# Designing a nanobody against an SLH domain-containing protein

The target is an SLH domain-containing protein from a Caldisericales bacterium: MTYLEAAKAKLNYPLTDNAFTLALTDRGLTASADYSNCSAFQLAYADTIMTLIHSPNVSEGGYSISMSERDNLLKLAQGIYEANGASSPMPKPTAKFVQRW

The starting nanobody, numbered sequentially along its chain: EVQLVESGGGLVQPGGSLRLSCAASGRTFSIGSMAWFRQAPGQEREFVAGILLNYDFDLYADSVRGRFTNSRDNSKNTLYLQMNSLRAEDTAVYYCAASRSDSFRGLRRPGAMDYWGQGTLVTVSS

Folding the sequences together gives this model.
């Protein structure tokens, strides 16, 4: 099983393969390499969660994410970051959305 | 290959508490997630609470949030469900389930579970 296949299976939401691959590459992983549940992968997976919950277009193809589900996904990502050293650089919201929380 | 055994069900008054246990045995190292489901007569199995073991992440159905709490003893491969402030509508057979996957979406789906316990009856009645 590759890192790409593992990330897709664990999240199981309709992000593009490029979105998963970018998250893996940003954490220093090769998407086609053999999967290991290392710290880099857990951080990349949390990054894909953050990409998902900030995406406006997850309802395409009939998918929608309730506010409750979005909150649970956020908590999962936050727990993963905390367990793996919380200070990793993360994509930030655009400058027009600067919410202090 | 994996066996799940529930215990702790019984009769309790409204407002009371119960603690359910689910002991896992066999090839337990392969388990990525565990969950509690419940089924009232004439109803489908309903997700109650679950855990993604690799992330120590608990998830609850909205109907039980704030009243029910997961916990676990990893040395005993046992998942607990503390049920407080019980109501008549909590009456059901409670099932422990486990999956080899740690999928976030799969945790709430009975069809995603690889192993099931036999169930333990909880009756909330005055």
């Amino acid at each position: 099983m590759t890192y790409l296949e593992a990330a897709k299976a664990k999240l199981n939401y309709p992000l593009t393969d490029n979105a998963f691959t970018l998250a893996l590459t940003d954490r220093g992983l090769t998407a086609s390499a053999d999967y290991s549940n290392c710290s880099a992968f857990q951080l990349a997976y949390a990054d894909t969660i953050m990409t998902l919950i900030h995406s406006p277009n997850v309802s395409e193809g009939g998918y929608s994410i309730s506010m409750s589900e979005r909150d649970n996904l956020l908590k999962l990502a936050q727990g993963i970051y905390e367990a793996n050293g919380a200070s990793s650089p993360m994509p930030k919201p655009t400058a027009k959305f600067v919410q202090r929380w | 290959e994996v066996q799940l055994v529930e215990s702790g069900g019984g009769l309790v008054q409204p407002g009371g508490s119960l603690r359910l246990s689910c002991a896992a045995s066999g090839r337990t190292f392969s388990i990525g997630s565990m969950a509690w489901f419940r089924q009232a007569p004439g109803q489908e199995r309903e997700f109650v609470a679950g855990i993604l073991l690799n992330y120590d992440f608990d998830l609850y159905a909205d109907s039980v949030r704030g009243r029910f709490t997961n916990s676990r003893d990893n040395s005993k491969n046992t998942l607990y469900l503390q049920m407080n402030s019980l109501r008549a509508e909590d009456t059901a057979v409670y099932y422990c389930a486990a999956s080899r996957s740690d999928s976030f979406r799969g945790l709430r789906r009975p069809g995603a579970m690889d192993y099931w316990g036999q169930g333990t009856l909880v009756t909330v009645s005055s």

All structures and effects described here are computational predictions, judged at the binding interface rather than measured.

## 1. M113Y

Problem: What does M113Y do in the binder's CDR3?

Solution: It is a predicted gain and becomes the parent. Neither side chain steadily touches the target, so the effect is presumably indirect. Binder Y55 trades target Y45 for G79, while D102 loses its packing and F104 its backbone hydrogen bond with target K10. These changes do not explain the gain.

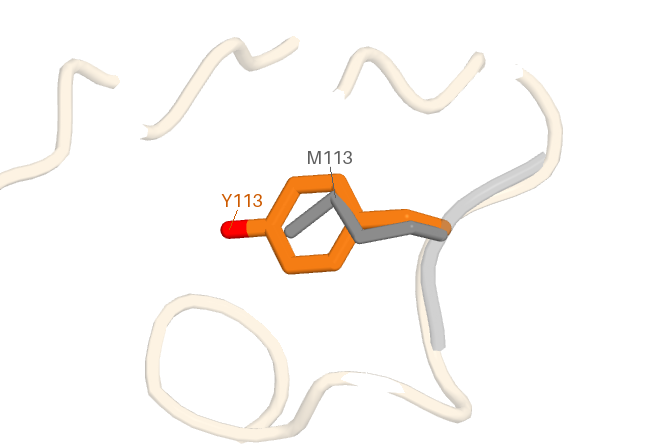
M113Y in overlaid binders, with no target residue near enough to draw; close-ups show old side chains gray, new ones orange and target residues blue. Dashes in these pictures mark polar contacts in a single prediction; the description keeps to bonds found in a majority of the models.

## 2. N54L and S103A

Problem: How do N54L in CDR2 and S103A in CDR3 fare?

Solution: The calculation strongly disfavors them. The parent's N54 and S103 only graze the target, yet this design has no reliable placement. Both mutations remove a polar group, which might support loop shape, but the contacts offer no explanation.

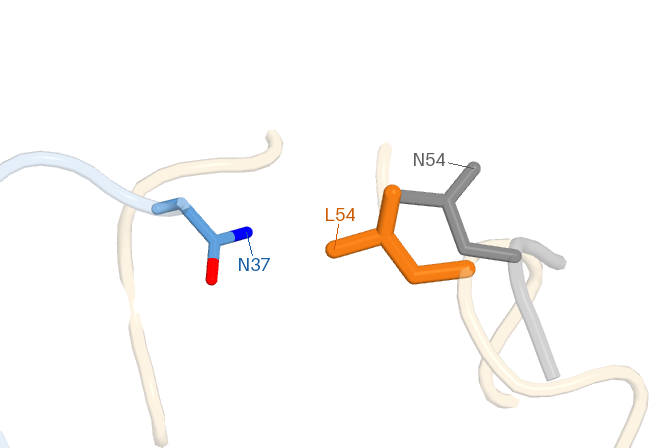
N54L laid onto the parent's pose, near target N37.

## 3. R105M and R108D

Problem: What follows from R105M and R108D in CDR3?

Solution: A large predicted loss, with no dependable pose. In the parent, R105 rests against target N12 and R108 forms a salt bridge with target E69. Aspartate could repel E69, while methionine lacks arginine's hydrogen-bond donors; either may contribute.

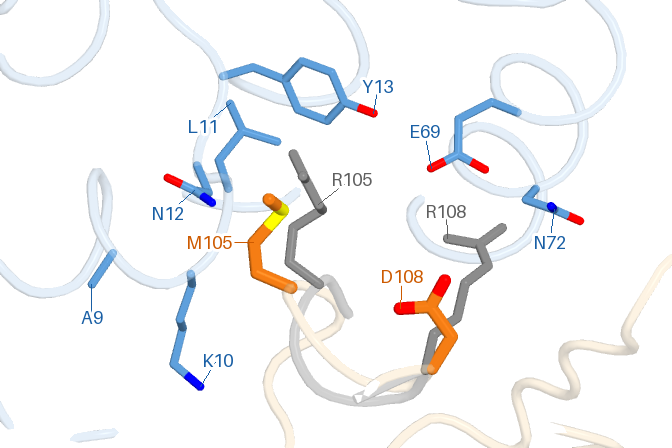
R105M and R108D laid onto the parent's pose, near target N12, Y13 and E69.

## 4. F57V and R105K

Problem: How does F57V in CDR2 combine with R105K?

Solution: The pair comes out far behind in the prediction, and the binder's position becomes uncertain. Valine has less reach than F57, which lies against target N72, K75 and L76. Lysine keeps the charge of R105 beside target N12, but not its flat guanidinium group. Their effects cannot be separated.

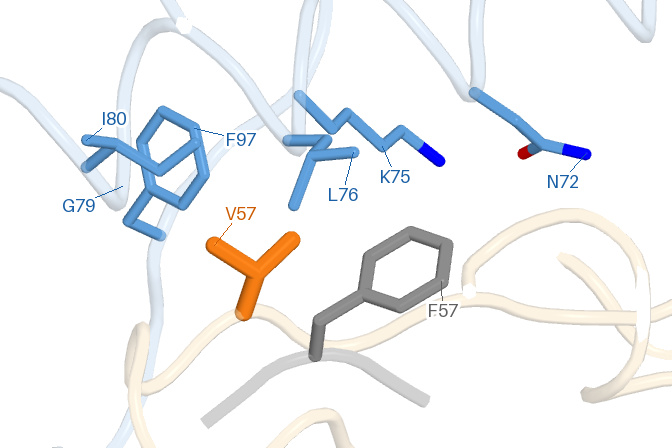
F57V near target N72, K75 and L76.

## 5. Y55F and P110A

Problem: What happens with Y55F in CDR2 and P110A in CDR3?

Solution: The calculation favors this design, making it the parent. Binder Y55 contacts target Q42, G79 and I80; F55 instead settles against K10, Y45, L76 and I80, a largely nonpolar patch that plausibly suits a ring without a hydroxyl. Position 110 has no steady contact either way, though it may share the credit.

Binder L52 now packs against target L76, and D102 and F104 recover their lost contacts with K10. Target E69 loses both its contact with F104 and its salt bridge with R108.

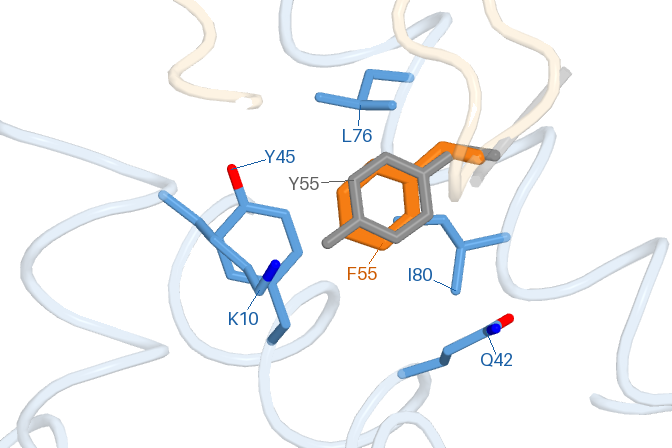
Y55F in overlaid binders, among target K10, Q42, Y45, L76 and I80.

## 6. N54E, R100E and S101G

Problem: What comes of N54E together with R100E and S101G in CDR3?

Solution: They are expected to hurt. Where N54 only brushes the target, E54 forms a salt bridge with K10 and hydrogen bonds with Y35 and N37. Binder positions 100 and 101 have no steady contacts before or after, so the contacts leave the loss unexplained.

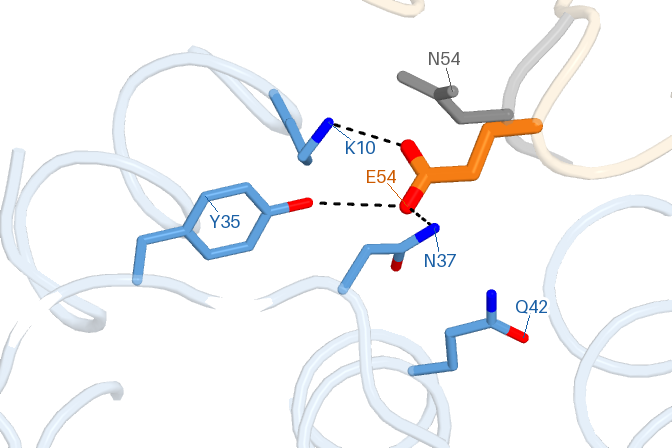
N54E beside target K10, Y35, N37 and Q42.

## 7. N54E

Problem: How does N54E fare alone?

Solution: It also comes out behind in the prediction. E54 makes the same polar bonds, and binder F55 adds contact with target Q42. In this parent, the cost of stripping water from a carboxylate may outweigh the new bonds.

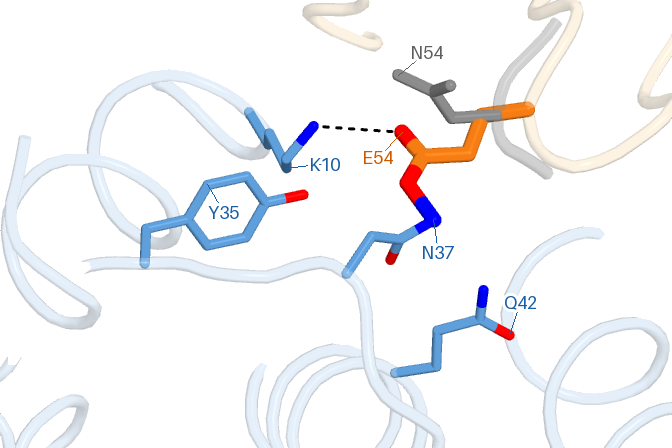
N54E with target K10, Y35, N37 and Q42.

## 8. G32L, R108N and G111S

Problem: What do G32L in CDR1 and R108N and G111S in CDR3 change?

Solution: They bring a large predicted gain and give a new parent. R108 only skims target N72 beforehand, and none of the new side chains steadily touches the target, although binder F55 gains contact with Q42. Replacing glycines might stiffen the loops, but no single mutation can be credited.

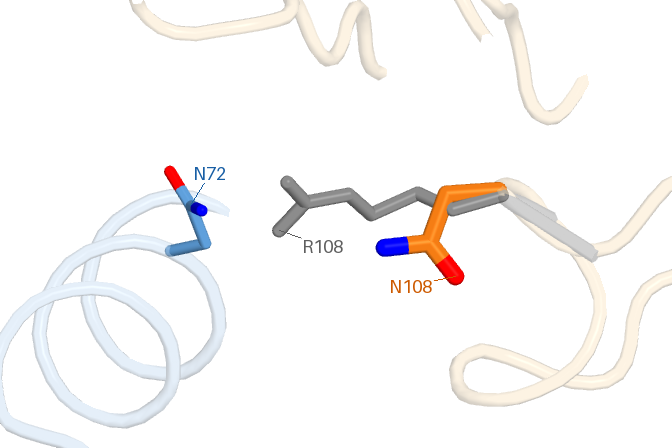
R108N near target N72.

## 9. F55Y

Problem: What happens when F55Y restores the hydroxyl?

Solution: The calculation strongly disfavors it. The ring keeps target Q42, Y45, L76 and I80 but loses K10. The pose shifts, and binder M34, R72 and L79 now meet target W101. This isolated reversal suggests that the hydroxyl fits poorly here, and that Y55F contributes to the gain in design 5.

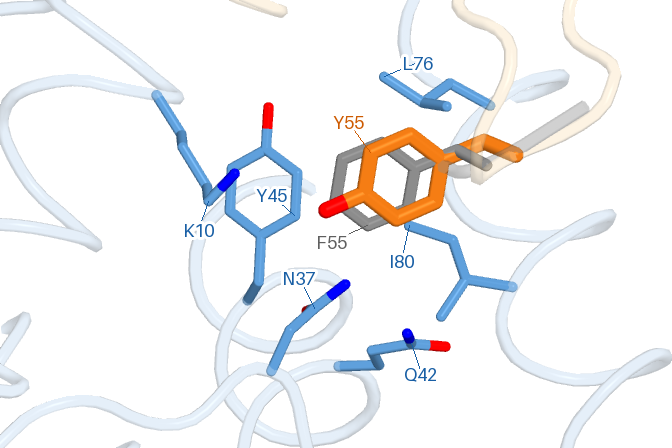
F55Y among target K10, Q42, Y45, L76 and I80.

## 10. L52F, D58W and F104Y

Problem: How do L52F and D58W in CDR2 fare with F104Y in CDR3?

Solution: They fall far behind in the prediction, with no trustworthy pose. In the parent, L52 touches target L76 and D58 has no steady partner. F104 nestles among target Y13, N72, L73 and L76, its backbone bonded to that of K10. Every replacement is larger, so crowding is plausible.

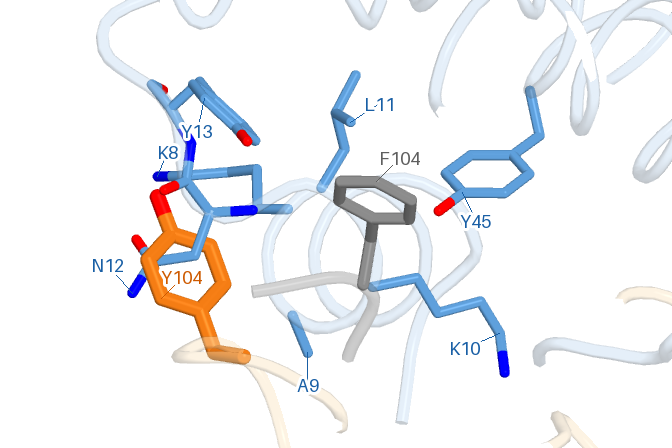
F104Y laid onto the parent's pose, near target K10, Y13 and Y45.

## 11. R105L

Problem: What is the effect of R105L alone?

Solution: A large predicted loss, without a reliable pose. R105 lies against target N12, Y13 and Y63, hydrogen bonding to Y63 and the backbone of N12. Leucine offers nonpolar surface but lacks the reach and donors that this site appears to need.

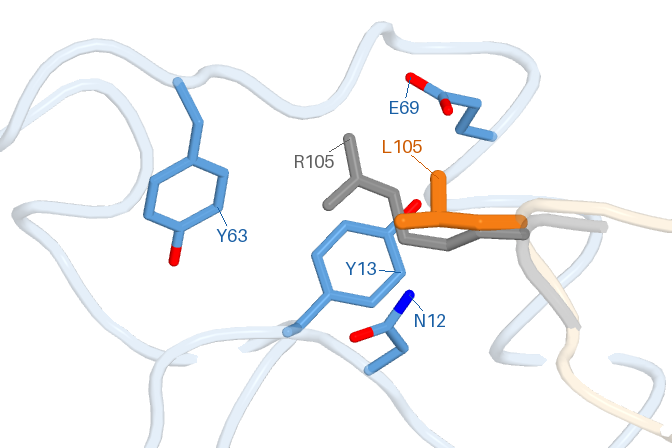
R105L near target N12, Y13, Y63 and E69.

## 12. F55L, F104L and R105Q

Problem: What follows from F55L, F104L and R105Q together?

Solution: These are expected to hurt badly, and no clear placement emerges. The leucines replace rings that flank target L76, probably filling the space less well. Glutamine can hydrogen bond but may fall short of target Y63. The individual costs are unknown.

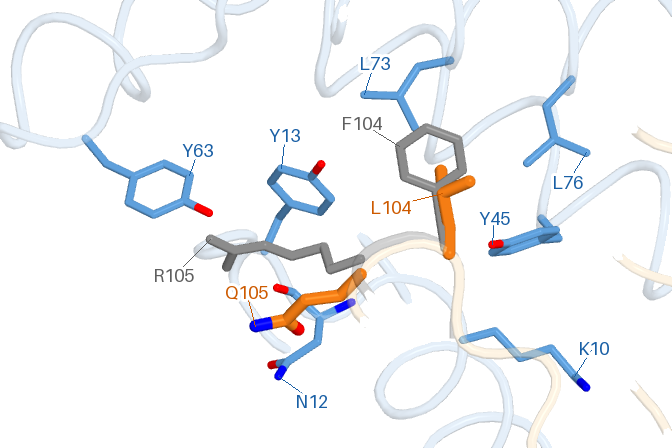
F104L and R105Q laid onto the parent's pose, near target N12, Y63, L73 and L76.

## 13. D102Q, F104L and R105I

Problem: How does CDR3 respond to D102Q, F104L and R105I?

Solution: The design is heavily disfavored by the calculation and has no settled pose. It gives up the charge behind D102's salt bridge with target K10, the F104 ring and R105's side-chain donors. Any of these could matter.

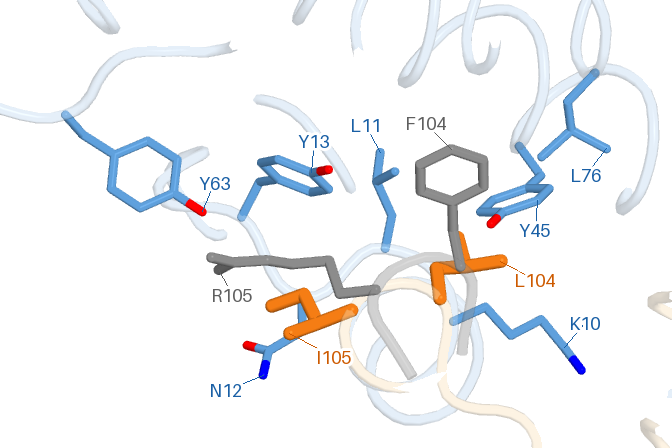
F104L and R105I laid onto the parent's pose, near target K10, Y13, Y63 and L76.

## 14. F104W

Problem: What does the larger ring of F104W do?

Solution: It causes a large predicted loss, leaving the pose uncertain. Being aromatic is apparently not enough: tryptophan may be too bulky for the space among target Y13, N72, L73 and L76 while the binder's backbone stays bonded to K10.

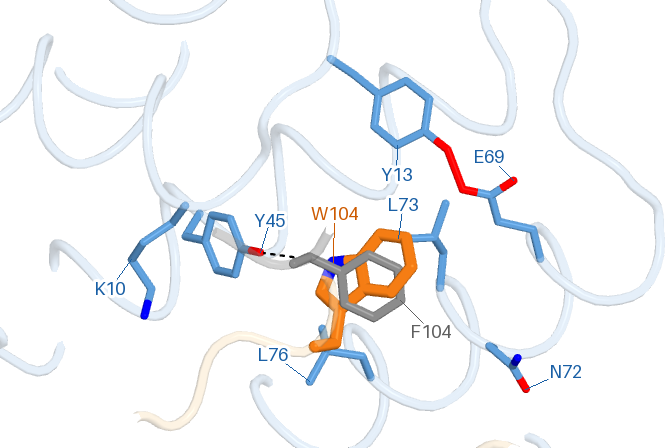
F104W among target K10, Y13, N72, L73 and L76.

## 15. R105V

Problem: How does the short, branched side chain of R105V fare?

Solution: It comes out far behind in the prediction, with no dependable placement. Like leucine, valine cannot reproduce arginine's side-chain hydrogen bonding, and it has even less reach toward target Y13 and Y63.

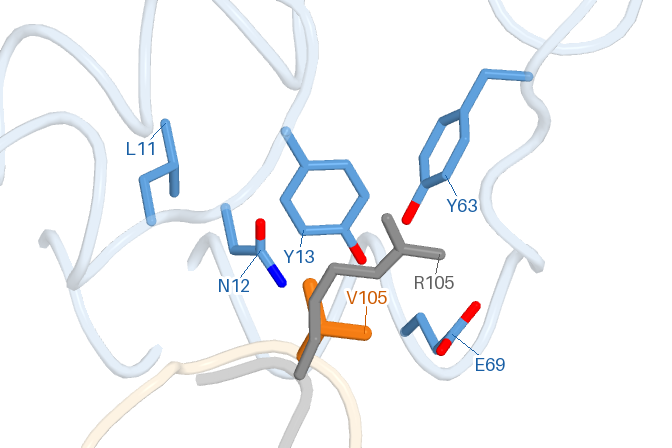
R105V near target N12, Y13 and Y63.

## 16. R105N

Problem: And what of a short polar side chain, R105N?

Solution: The calculation strongly disfavors it, although a pose is found. N105 bonds to the backbones of target A9 and K10 and still touches N12, but loses Y13 and Y63. Binder L52 leaves target L76, and F55 trades K10 and Y45 for G79 and A83. Polarity apparently cannot replace arginine's length and charge.

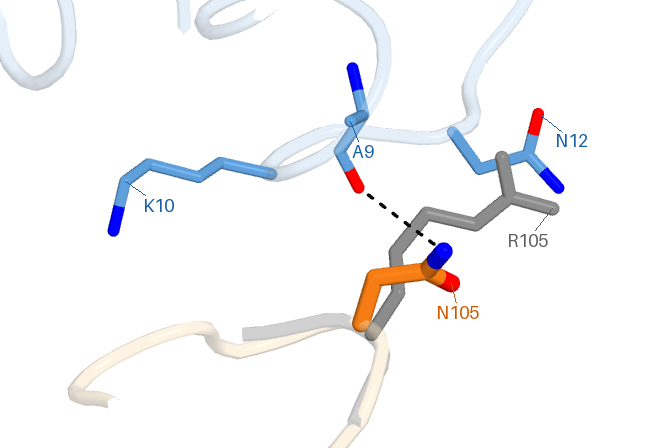
R105N in overlaid binders, beside target A9, K10 and N12.

## 17. S33T, N54E and D58N

Problem: What happens when N54E joins S33T in CDR1 and D58N in CDR2?

Solution: The combination is a predicted gain and becomes the parent. Replacing the lightly touching N54, E54 forms a salt bridge with target K10 and hydrogen bonds with Y35, plus backbone hydrogen bonds involving N37 and Q42. Binder positions 33 and 58 have no steady contacts, and F57 loses target N72.

Since N54E alone is a predicted loss in design 7, context seems to matter. D58N might offset the added negative charge, but S33T or the changes inherited from design 8 could also be responsible.

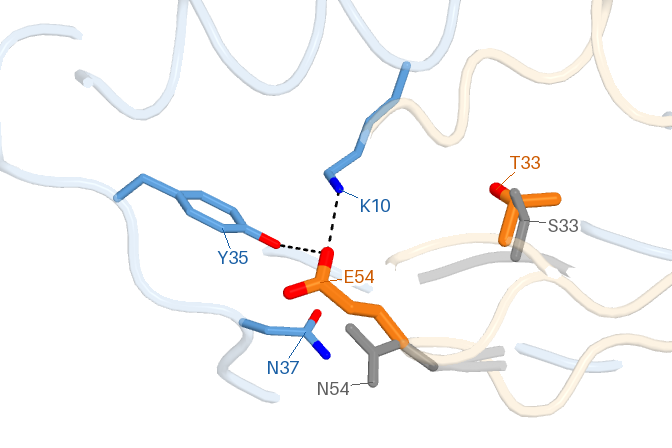
N54E and S33T with target K10, Y35 and N37.

## 18. F57K, D102R and S103L

Problem: How do F57K, D102R and S103L fare?

Solution: They are expected to hurt greatly, and the binder finds no reliable position. F57 lies against target K75 and L76, and D102 pairs with target K10, so both new positive charges could face lysines. S103L adds bulk where serine only grazes target A9, K10 and N12.

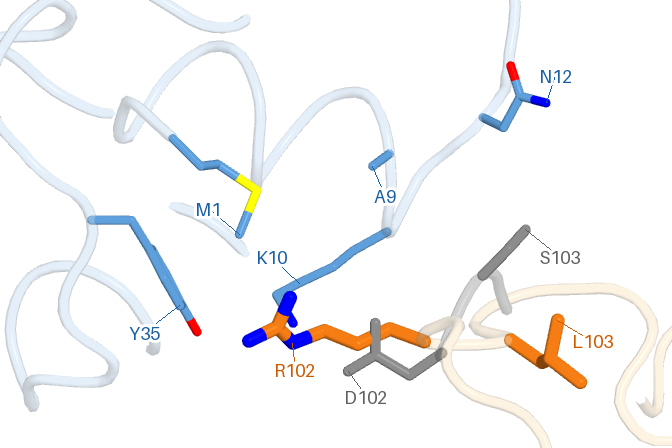
D102R and S103L laid onto the parent's pose, near target A9, K10 and N12.

## 19. L52P and R105T

Problem: What results from L52P with R105T?

Solution: A large predicted loss, with no convincing pose. Proline removes the leucine that touches target L76 and may distort CDR2. Threonine is probably too short to span target N12, Y13 and Y63 as R105 does.

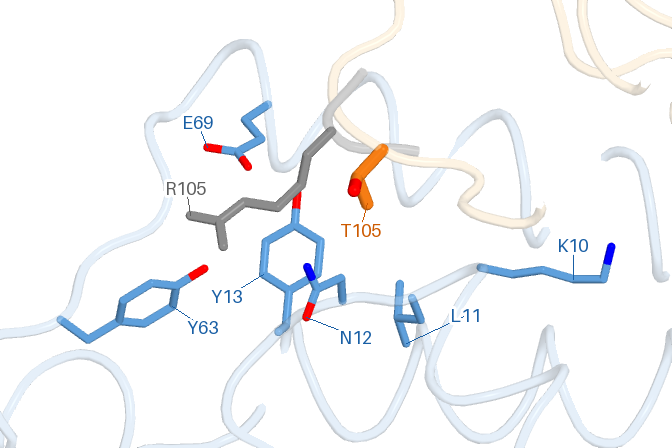
R105T laid onto the parent's pose, near target N12, Y13 and Y63.

## What this target wants

Design 17 is best overall, far ahead of the start in the prediction and with a confidently modelled interface. It carries G32L, S33T, N54E, Y55F, D58N, R108N, P110A, G111S and M113Y.

Its sequence is: EVQLVESGGGLVQPGGSLRLSCAASGRTFSILTMAWFRQAPGQEREFVAGILLEFDFNLYADSVRGRFTNSRDNSKNTLYLQMNSLRAEDTAVYYCAASRSDSFRGLNRASAYDYWGQGTLVTVSS

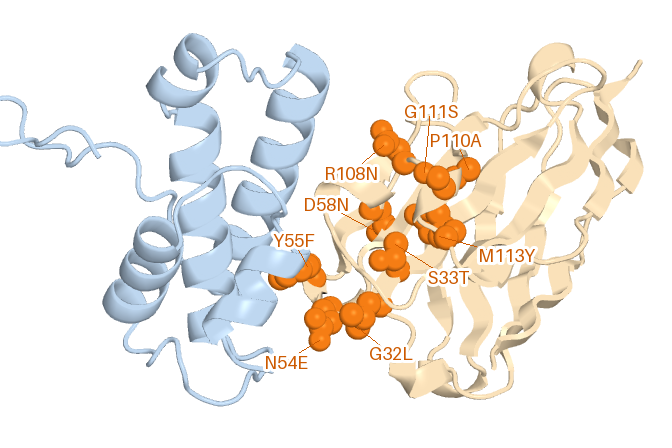
The final complex, with the target pale blue, the binder pale orange and side chains that differ from the start as orange spheres.

The predictions favor nonpolar packing around target L76 by binder L52, F55, F57 and F104, with L59 against neighbouring N72. They favor arginine at binder 105, reaching target N12, Y13 and Y63; every design that replaces it falls far behind. The best design meets target K10 with acidic D102 and E54, though E54 is favored only in combination. Loop positions without steady contacts also matter, while the initial salt bridge from binder R108 to target E69 appears dispensable.

The clearest things to avoid, each disfavored as a lone mutation, are tyrosine at 55, tryptophan at 104, and leucine, valine or asparagine at 105. With less certainty, the predictions also favor keeping L52, F57 and D102, and avoiding new positive charges facing target K10 and K75.